# Redesigning an antibody against a tautomerase-like protein

An aspartate on a surface loop, flanked by a leucine and an isoleucine, marked the site on the target, a 4-oxalocrotonate tautomerase-like domain-containing protein from Eubacteriales. The binder was an antibody Fv.

Target sequence: MATIIGVTALPLTKEQQQLCAGVAKGVCDAFHLDINVSSMMLLPSLPPECHGPSVTDQITYFIYTAPNKPDEQKRELVKNVHDATVAVTGDRGKGKVIVIIKEHADNNVGVDGVLRLDAKKS

Starting design: VH: QVQLVQSGAEVKKPGSSVKVSCKASGGSIRDYSVSWVRQAPGQGLEWMGWISPGWVLTNYAQKFQGRVIITADESSNTAYMELNSLKSEDTAVYYCAKTAVFSDWSSNSPDVRVLDIWGQGTMVTVSS VL: DIVLTQTPLSLPVSLGDQASISCRSSQSLTYSDGTKFLHWYLQKPGQSPKLLIYKASERFSGVPDRFSGSGSGTDFTLKISRVEAEDLGVYFCSQDIPSKPPTFGAGTKLELK

Modelled complex:
């Protein structure tokens, strides 16, 4: 599974659905995951009082996933997320598209009050 | 339990189009992908494409790219498959089928997709 | 596209016989972690296909334990330990390897002698 959080100050109005779908698809294609069981959350665009000036044109994605993803899949993910983002933002996104991949071992993930490390036993 | 009910049999002339409906019950089609698979008389199964209505995403088999349009209407909980420029070779039973996904959250395992619920099939006959 | 070759195409049996159906893939269906992207469907006469086995060996809900699947790589087998009348029909193997369109074998017709 992948959990995807997107944060931006760009004024996205009616493009959010396309952006969410494109980014989620890009991640799932790269990691061979089904889009209907992955989490995609795009935060509302940050107002000026909630960010510094260096991120005015930036979109940052945090991608949380299981460990041991091959570097080739990570290269594909980074490309796919960039391409999906610029397909929506065009020239408005002249800043940076930042992708941060965080791998989490079973001892760092809890689901419904149980650590995944402890759920591995049948 | 999800159930899929398809529209009735159709007889079409070459060059025309057909649109088959697939109405879901027992859950929202927003929550899963729907595939379309066809079976020519006495032949095997051929995947045509899928739709993920909740994401507004489609994927078509290359053989059908440009001739098939797969859509969904969430308000009627119905998926549709339209096949254009019909030929006699398109005579087949057309099925819609729900995707079930098997995932492992704790490992670097790919997701596995199967077709767990099928519609009853719609016979489309193309003849002059 | 990945080609699945089933043998035999027709398998005549008597009730109570053991049956064995082979599916060979044009490329490996075993992922690096051991996950197997080979599934079996049964289409009974006049009915839609129904899922029987997934991930090569896992029985779908409600499938009797006389059905077993095995294999890895490119070679997979479905076995029925004692054929019953309700088992008659056409068996299809199928694959959903990542990043490729799903495909089906041509089918094996299990029928009475």
């Amino acid at each position: 599974m992948a959990t995807i959080i997107g944060v931006t100050a760009l004024p996205l109005t009616k493009e959010q659905q396309q952006l969410c779908a494109g980014v989620a698809k890009g991640v799932c294609d790269a990691f061979h995951l089904d889009i209907n069981v992955s989490s995609m959350m795009l935060l509302p665009s940050l107002p000026p009082e909630c960010h510094g000036p260096s991120v005015t044109d930036q979109i940052t994605y945090f991608i949380y996933t299981a460990p041991n993803k091959p570097d080739e899949q990570k290269r594909e993910l980074v490309k796919n997320v960039h391409d999906a983002t610029v397909a929506v933002t065009g020239d408005r996104g002249k800043g940076k598209v930042i992708v941060i991949i965080k791998e989490h071992a079973d001892n760092n993930v809890g689901v419904d009050g149980v650590l995944r490390l402890d759920a591995k036993k049948s | 339990q999800v159930q899929l009910v398809q529209s009735g049999a159709e007889v079409k002339k070459p060059g025309s189009s057909v649109k088959v409906s697939c109405k879901a019950s027992g859950g929202s089609i927003r929550d899963y992908s729907v595939s379309w698979v066809r079976q020519a008389p006495g032949q095997g199964l051929e995947w045509m494409g899928w739709i993920s209505p909740g994401w507004v995403l489609t994927n078509y088999a290359q053989k059908f790219q440009g001739r098939v349009i797969i859509t969904a209407d969430e308000s009627s909980n119905t998926a549709y498959m339209e096949l254009n420029s019909l030929k006699s070779e398109d005579t087949a039973v057309y099925y819609c089928a729900k995707t079930a996904v098997f995932s492992d959250w704790s490992s670097n395992s790919p997701d596995v997709r199967v077709l767990d619920i099928w519609g009853q099939g719609t016979m489309v006959t193309v003849s002059s | 596209d990945i080609v699945l070759t089933q043998t035999p195409l027709s398998l005549p049996v008597s009730l109570g016989d053991q049956a064995s159906i082979s599916c060979r893939s044009s490329q490996s269906l075993t992922y690096s972690d051991g996950t197997k992207f080979l599934h079996w469907y049964l289409q009974k006469p006049g009915q839609s296909p129904k899922l029987l086995i997934y991930k090569a060996s896992e029985r779908f809900s409600g499938v009797p334990d006389r059905f077993s699947g095995s294999g890895s790589g490119t070679d997979f087998t479905l076995k029925i330990s004692r054929v019953e009348a309700e088992d008659l029909g056409v068996y299809f193997c199928s694959q959903d390897i990542p990043s490729k369109p799903p495909t089906f074998g041509a089918g094996t017709k299990l029928e009475l002698k």

All structures and effects on binding came from calculation rather than experiment. Binder residues carry the prefix H: (heavy chain) or L: (light chain), and target residues carry none. Numbering is sequential along each chain.

In the starting model, CDR-H3 gripped the loop from His32 to Asp34, with H:Arg113 forming a salt bridge to that aspartate. H:Trp55 and H:Leu57 of CDR-H2 covered a helical patch around Ala21, while L:Tyr31 and L:Pro98 rested against His32. Each trial was made from, and compared with, the best design so far, called the working design.

## Trial 1: H:Leu57Met

H:Leu57Met was predicted to be harmless, though no improvement. The leucine lay against Ala21 and Lys25, and methionine kept both contacts while also reaching Ile35. Either nonpolar side chain apparently suited the alanine methyl group and the hydrocarbon stem of the lysine. The working design kept leucine.

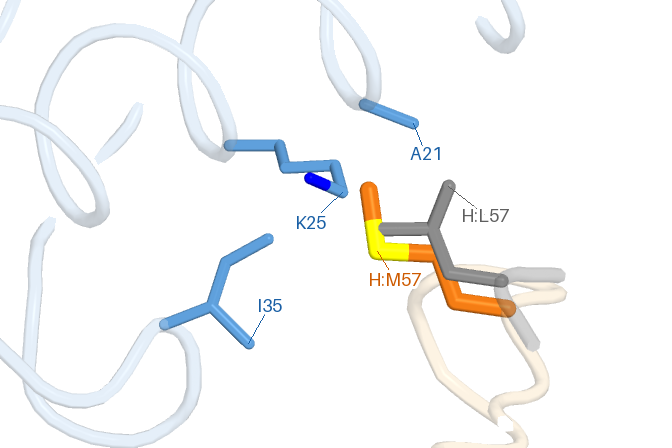
H:Leu57Met beside Ala21, Lys25 and Ile35, with the old side chain in gray, the new one in orange and target residues in blue. Each close-up shows one of several predicted models, with close polar atoms joined by dashes; the text counts only contacts that most of the models share.

## Trial 2: H:Ser109Ile

The H:Ser109Ile variant was a far poorer predicted binder and was dropped. This CDR-H3 serine only grazed Leu33, and with isoleucine the complex could not be modelled reliably. A bulky, branched residue may have disturbed the loop, but no contacts were available to test that idea.

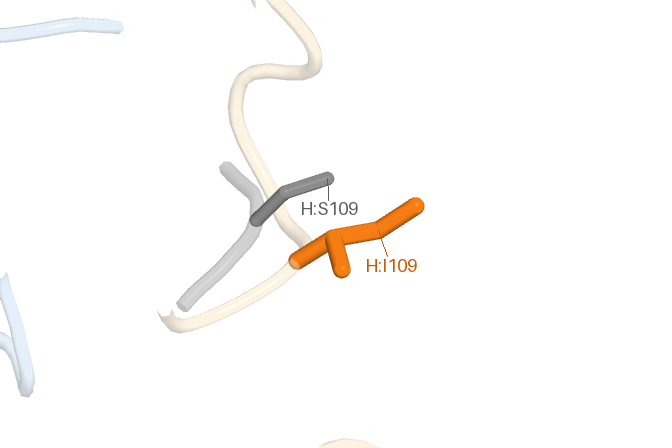
H:Ser109Ile, with no target residue near enough to be drawn.

## Trial 3: H:Ser107Asp

With H:Ser107Asp, the antibody was predicted to bind more tightly. The serine, also in CDR-H3, had merely brushed Ala66, whereas aspartate formed a hydrogen bond to Asn68. A carboxylate is a good hydrogen-bond acceptor, and the slightly longer side chain probably brought it within reach of this polar target loop. The mutation entered the working design.

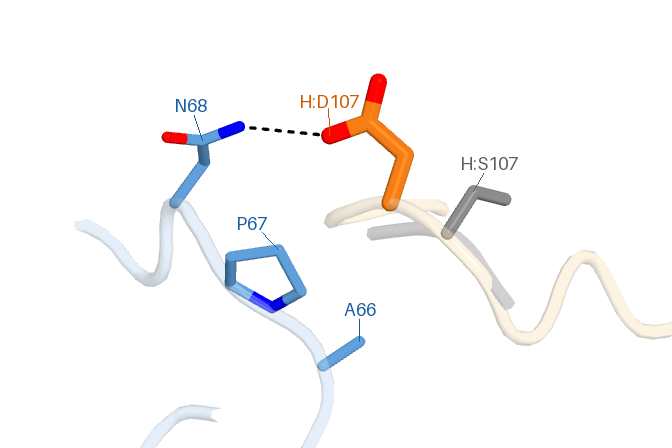
H:Ser107Asp with Ala66, Pro67 and Asn68.

## Trial 4: H:Ser103Asp

The same substitution earlier in the loop, H:Ser103Asp, gave a large predicted loss. Serine had made glancing contact with Val37, and the aspartate variant yielded no trustworthy binding geometry. Placing a charge beside a nonpolar valine could be costly, although the cause remained uncertain. Serine stayed.

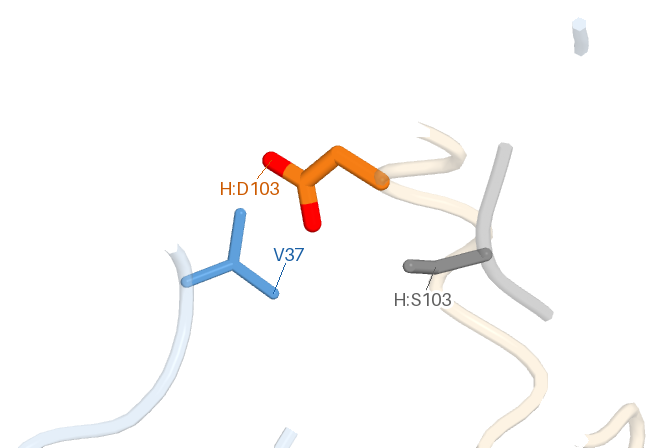
H:Ser103Asp next to Val37.

## Trial 5: H:Asp31Ser

H:Asp31Ser left predicted binding about the same and was not adopted. Both residues at this CDR-H1 position only skimmed Asn36, so the charge seemed to matter little at the rim of the interface.

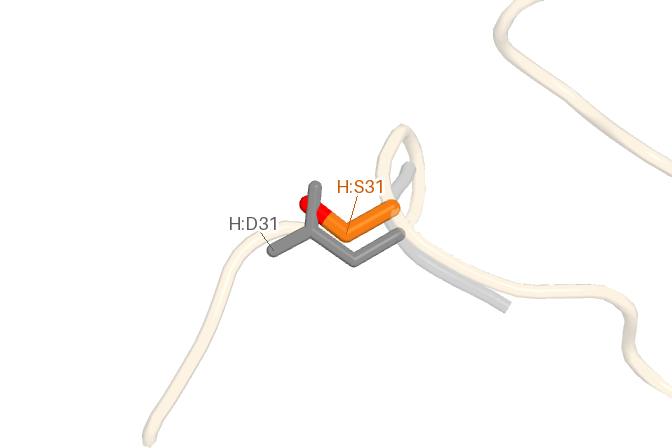
H:Asp31Ser, with no target residue close enough to appear.

## Trial 6: H:Trp105Gln

H:Trp105Gln was predicted to be harmless, without being helpful. In the working design, this CDR-H3 tryptophan leaned against Arg116. Glutamine touched both Met1 and Arg116 and hydrogen-bonded to the arginine through its own backbone, while H:Ser106 gained a hydrogen bond to Asp106 of the target. The new polar contacts may have offset the loss of the large ring. Tryptophan was retained.

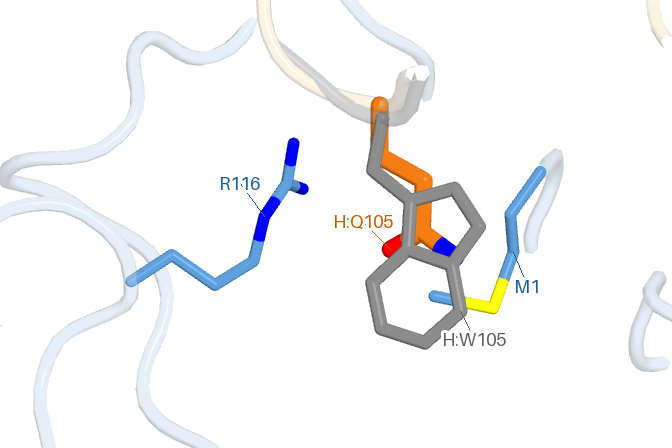
H:Trp105Gln with Met1 and Arg116.

## Trial 7: H:Leu57Asn

The H:Leu57Asn variant was predicted to bind much more weakly and was discarded. Where leucine had fitted against Ala21 and Lys25, asparagine made only faint contact with Lys25 and Ile35. Nearby H:Trp55 also lost its contact with Ala21 and its hydrogen bond to Asn36. Since methionine had been tolerated, the position appeared to need a sizeable nonpolar side chain, perhaps partly to support the tryptophan.

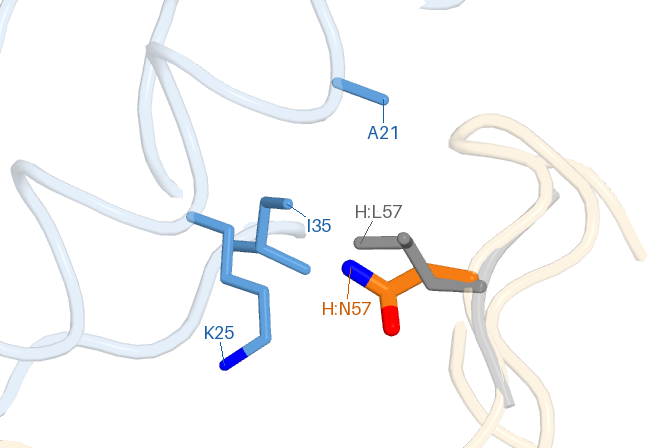
H:Leu57Asn beside Ala21, Lys25 and Ile35.

## Trial 8: H:Asp111Ser

H:Asp111Ser produced a predicted gain and was carried forward. Both residues at this CDR-H3 position made a main-chain hydrogen bond with His32, nestled against Leu33 and Asp34, and hydrogen-bonded to the Asp34 backbone. Elsewhere, H:Ser52 lost its hydrogen bond to Asn36. The contacts therefore did not explain the gain. Serine may have fitted more easily, or relieved repulsion from the negatively charged Asp34.

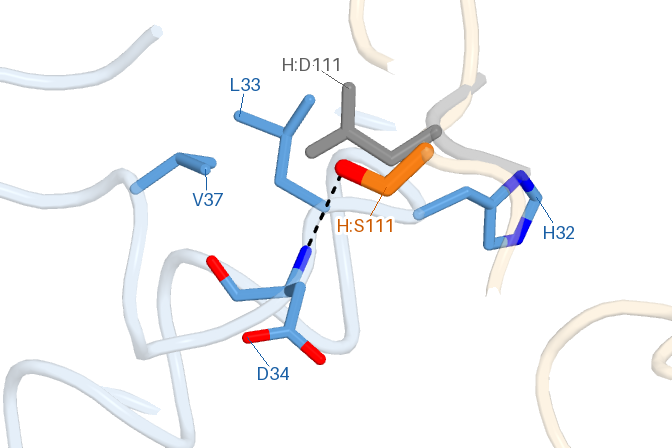
H:Asp111Ser with His32, Leu33, Asp34 and Val37.

## Trial 9: L:Phe60Tyr

Predicted binding hardly moved with L:Phe60Tyr. Neither ring at this CDR-L2 position made lasting contact with the target, which presumably left the added hydroxyl without a partner there. The working design was unchanged.

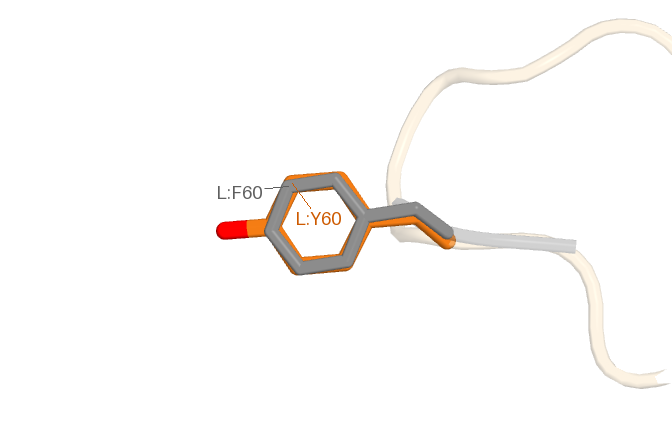
L:Phe60Tyr, with no target residue within drawing range.

## Trial 10: H:Thr99Asn + H:Trp105Phe + L:Thr30Ser

Together, H:Thr99Asn + H:Trp105Phe + L:Thr30Ser were predicted to be very harmful, and none was kept. Phenylalanine preserved the contacts that H:Trp105 now made with Met1, Val111 and Arg116. The other two positions, in CDR-H3 and CDR-L1, had no persistent target contact before or after.

The differences lay elsewhere. H:Val101 came away from Asp34 and Val37, and H:Trp55 lost its hydrogen bond to Asn36, although H:Ser52 regained one and H:Asn108 reached Ala66. This suggested a shift in how the loops sat, for which no single mutation could be blamed.

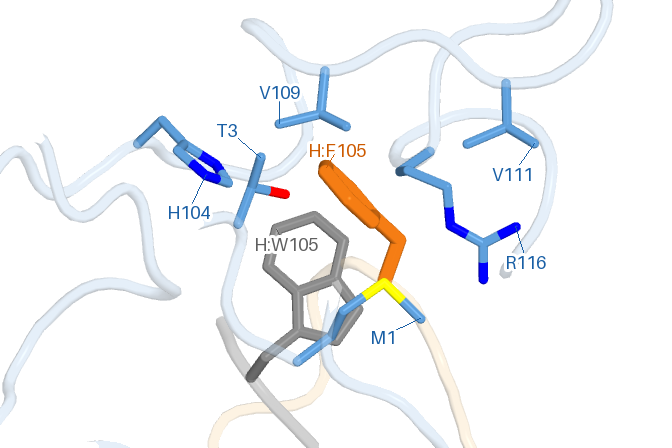
H:Trp105Phe among target residues including Met1, Val111 and Arg116, with the old binder laid onto the new pose.

## Trial 11: H:Tyr32Phe

H:Tyr32Phe brought neither a predicted gain nor a loss, and tyrosine stayed. Each ring at this CDR-H1 position just brushed Asn36, suggesting that the hydroxyl contributed little.

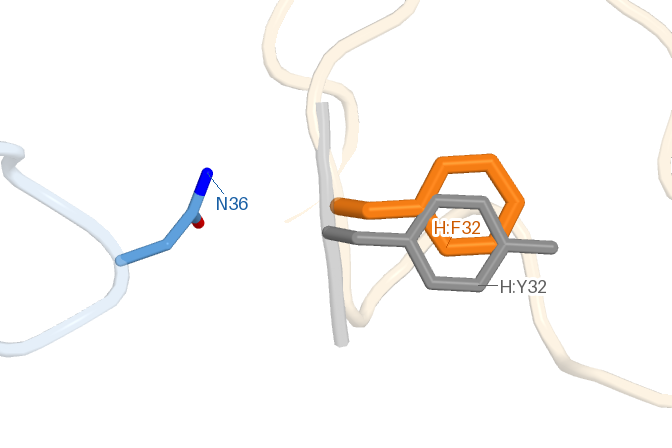
H:Tyr32Phe near Asn36.

## Trial 12: H:Tyr32Phe + H:Ser52Tyr + H:Phe102Tyr

The combination H:Tyr32Phe + H:Ser52Tyr + H:Phe102Tyr was a better predicted binder and became the working design. In CDR-H2, H:Ser52 had scarcely reached Ile35 and Asn36. Tyrosine lay along Asp34, Ile35 and Asn36 and hydrogen-bonded to Asp34, while H:Ser33 lost its hydrogen bond to Asn36.

H:Phe32 still only grazed Asn36, and neither residue at H:102 in CDR-H3 engaged the target consistently. The contacts pointed toward H:Tyr52, but this trial alone could not divide the credit.

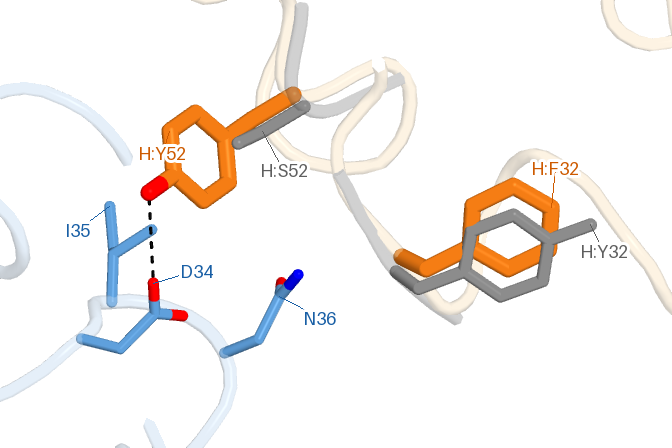
H:Ser52Tyr and H:Tyr32Phe with Asp34, Ile35 and Asn36.

## Trial 13: H:Tyr52Ser

The reversion H:Tyr52Ser was predicted to bind more weakly. Serine gave up the hydrogen bond to Asp34 and kept only slight contact with Ile35 and Asn36, and the return of the bond between H:Ser33 and Asn36 did not compensate. Because the other two mutations remained, this trial isolated a contribution from H:Tyr52, which was retained. Its ring probably filled space that serine left empty while presenting a hydroxyl to the aspartate.

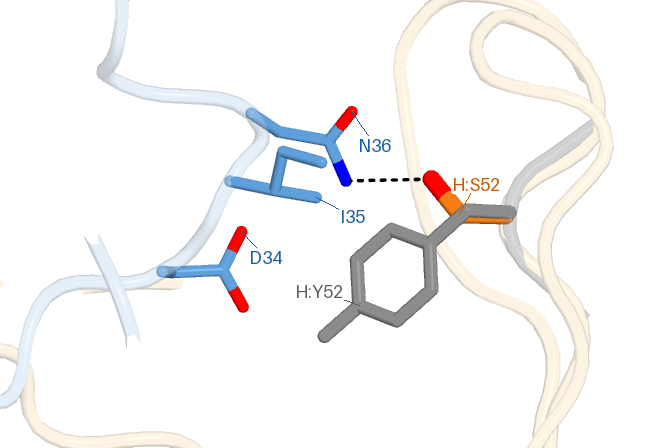
H:Tyr52Ser with Asp34, Ile35 and Asn36.

## Trial 14: H:Arg113Tyr

A large predicted loss followed H:Arg113Tyr, so arginine stayed. Tyrosine still touched Asp34 and hydrogen-bonded to both its side chain and its backbone, but could not form the salt bridge. H:Asp107 and H:Asn108 also lost their hydrogen bonds to Asn68 and Pro67, respectively, while new backbone bonds linked H:Asp31 to Asn36 and H:Trp105 to Arg116. Neutral hydrogen bonds seemed a poor substitute for a positive charge, which may also have helped hold CDR-H3 in place.

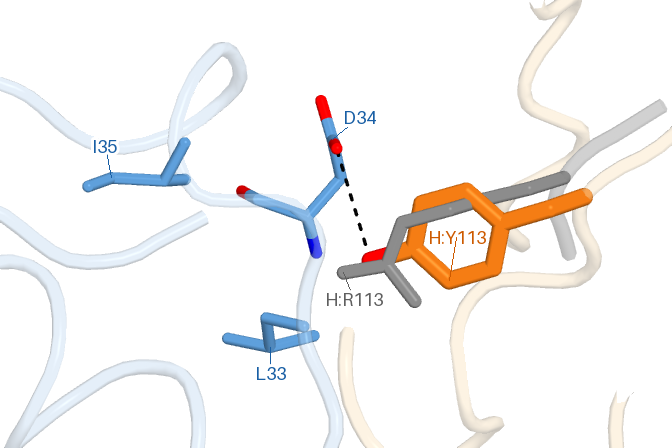
H:Arg113Tyr with Leu33, Asp34 and Ile35.

## Trial 15: H:Ser111Asn

H:Ser111Asn was predicted to be harmful and was not kept. Asparagine reproduced the serine's contacts with His32, Leu33 and Asp34, but the rest of CDR-H3 shifted. H:Asp107 lost Asn68 and approached the like-charged Asp106, H:Asn108 lost its main-chain bond with Pro67, and H:Trp105 traded Met1 for Lys120. H:Arg113 gained a hydrogen bond to the Leu33 backbone.

Serine had now outperformed both aspartate and its neutral counterpart. Charge alone could not explain that pattern, and small size was the likelier common factor.

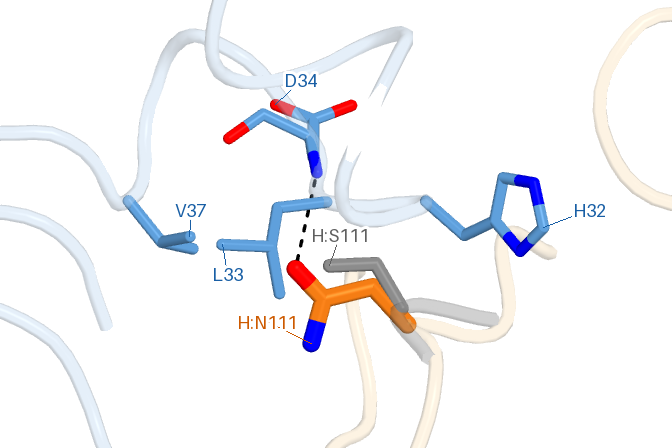
H:Ser111Asn with His32, Leu33, Asp34 and Val37.

## The final design

The best design overall came from trial 12 and carried H:Tyr32Phe + H:Ser52Tyr + H:Phe102Tyr + H:Ser107Asp + H:Asp111Ser. It was predicted to bind far more tightly than the starting antibody, and its interface was modelled with confidence.

Final design: VH: QVQLVQSGAEVKKPGSSVKVSCKASGGSIRDFSVSWVRQAPGQGLEWMGWIYPGWVLTNYAQKFQGRVIITADESSNTAYMELNSLKSEDTAVYYCAKTAVYSDWSDNSPSVRVLDIWGQGTMVTVSS VL: DIVLTQTPLSLPVSLGDQASISCRSSQSLTYSDGTKFLHWYLQKPGQSPKLLIYKASERFSGVPDRFSGSGSGTDFTLKISRVEAEDLGVYFCSQDIPSKPPTFGAGTKLELK

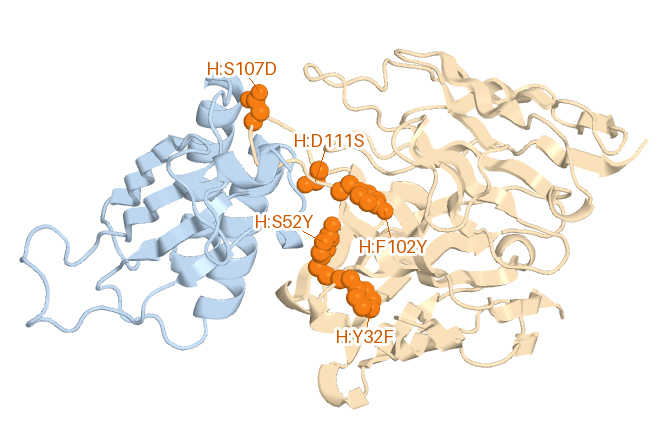
The whole final complex, with the target in pale blue, the binder in pale orange and side chains that differ from the start as orange spheres.

## What the target wanted from a binder

The predictions favored surrounding Asp34 with a positive charge at H:113, a tyrosine at H:52 and a small serine at H:111. On the helical patch they favored leucine or methionine at H:57, beside H:Trp55, which covered Ala21, Ala24, Ile35 and Met40. Toward the polar loop they favored aspartate at H:107 as a partner for Asn68.

Other contacts in the final model went untested by mutation, including those of H:Trp55, of L:Tyr31 and L:Pro98 with His32, and of H:Asn108 with Pro67 and Lys69, as well as a salt bridge from H:Asp104 to Arg116. Positions H:31, H:32, H:105 and L:60 tolerated the single substitutions tried.

The predictions argued against a short polar residue at H:57, aspartate or asparagine at H:111, and loss of the charge at H:113. They also disfavored aspartate at H:103 and isoleucine at H:109, where small serines may have mattered to the loop despite making little contact with the target.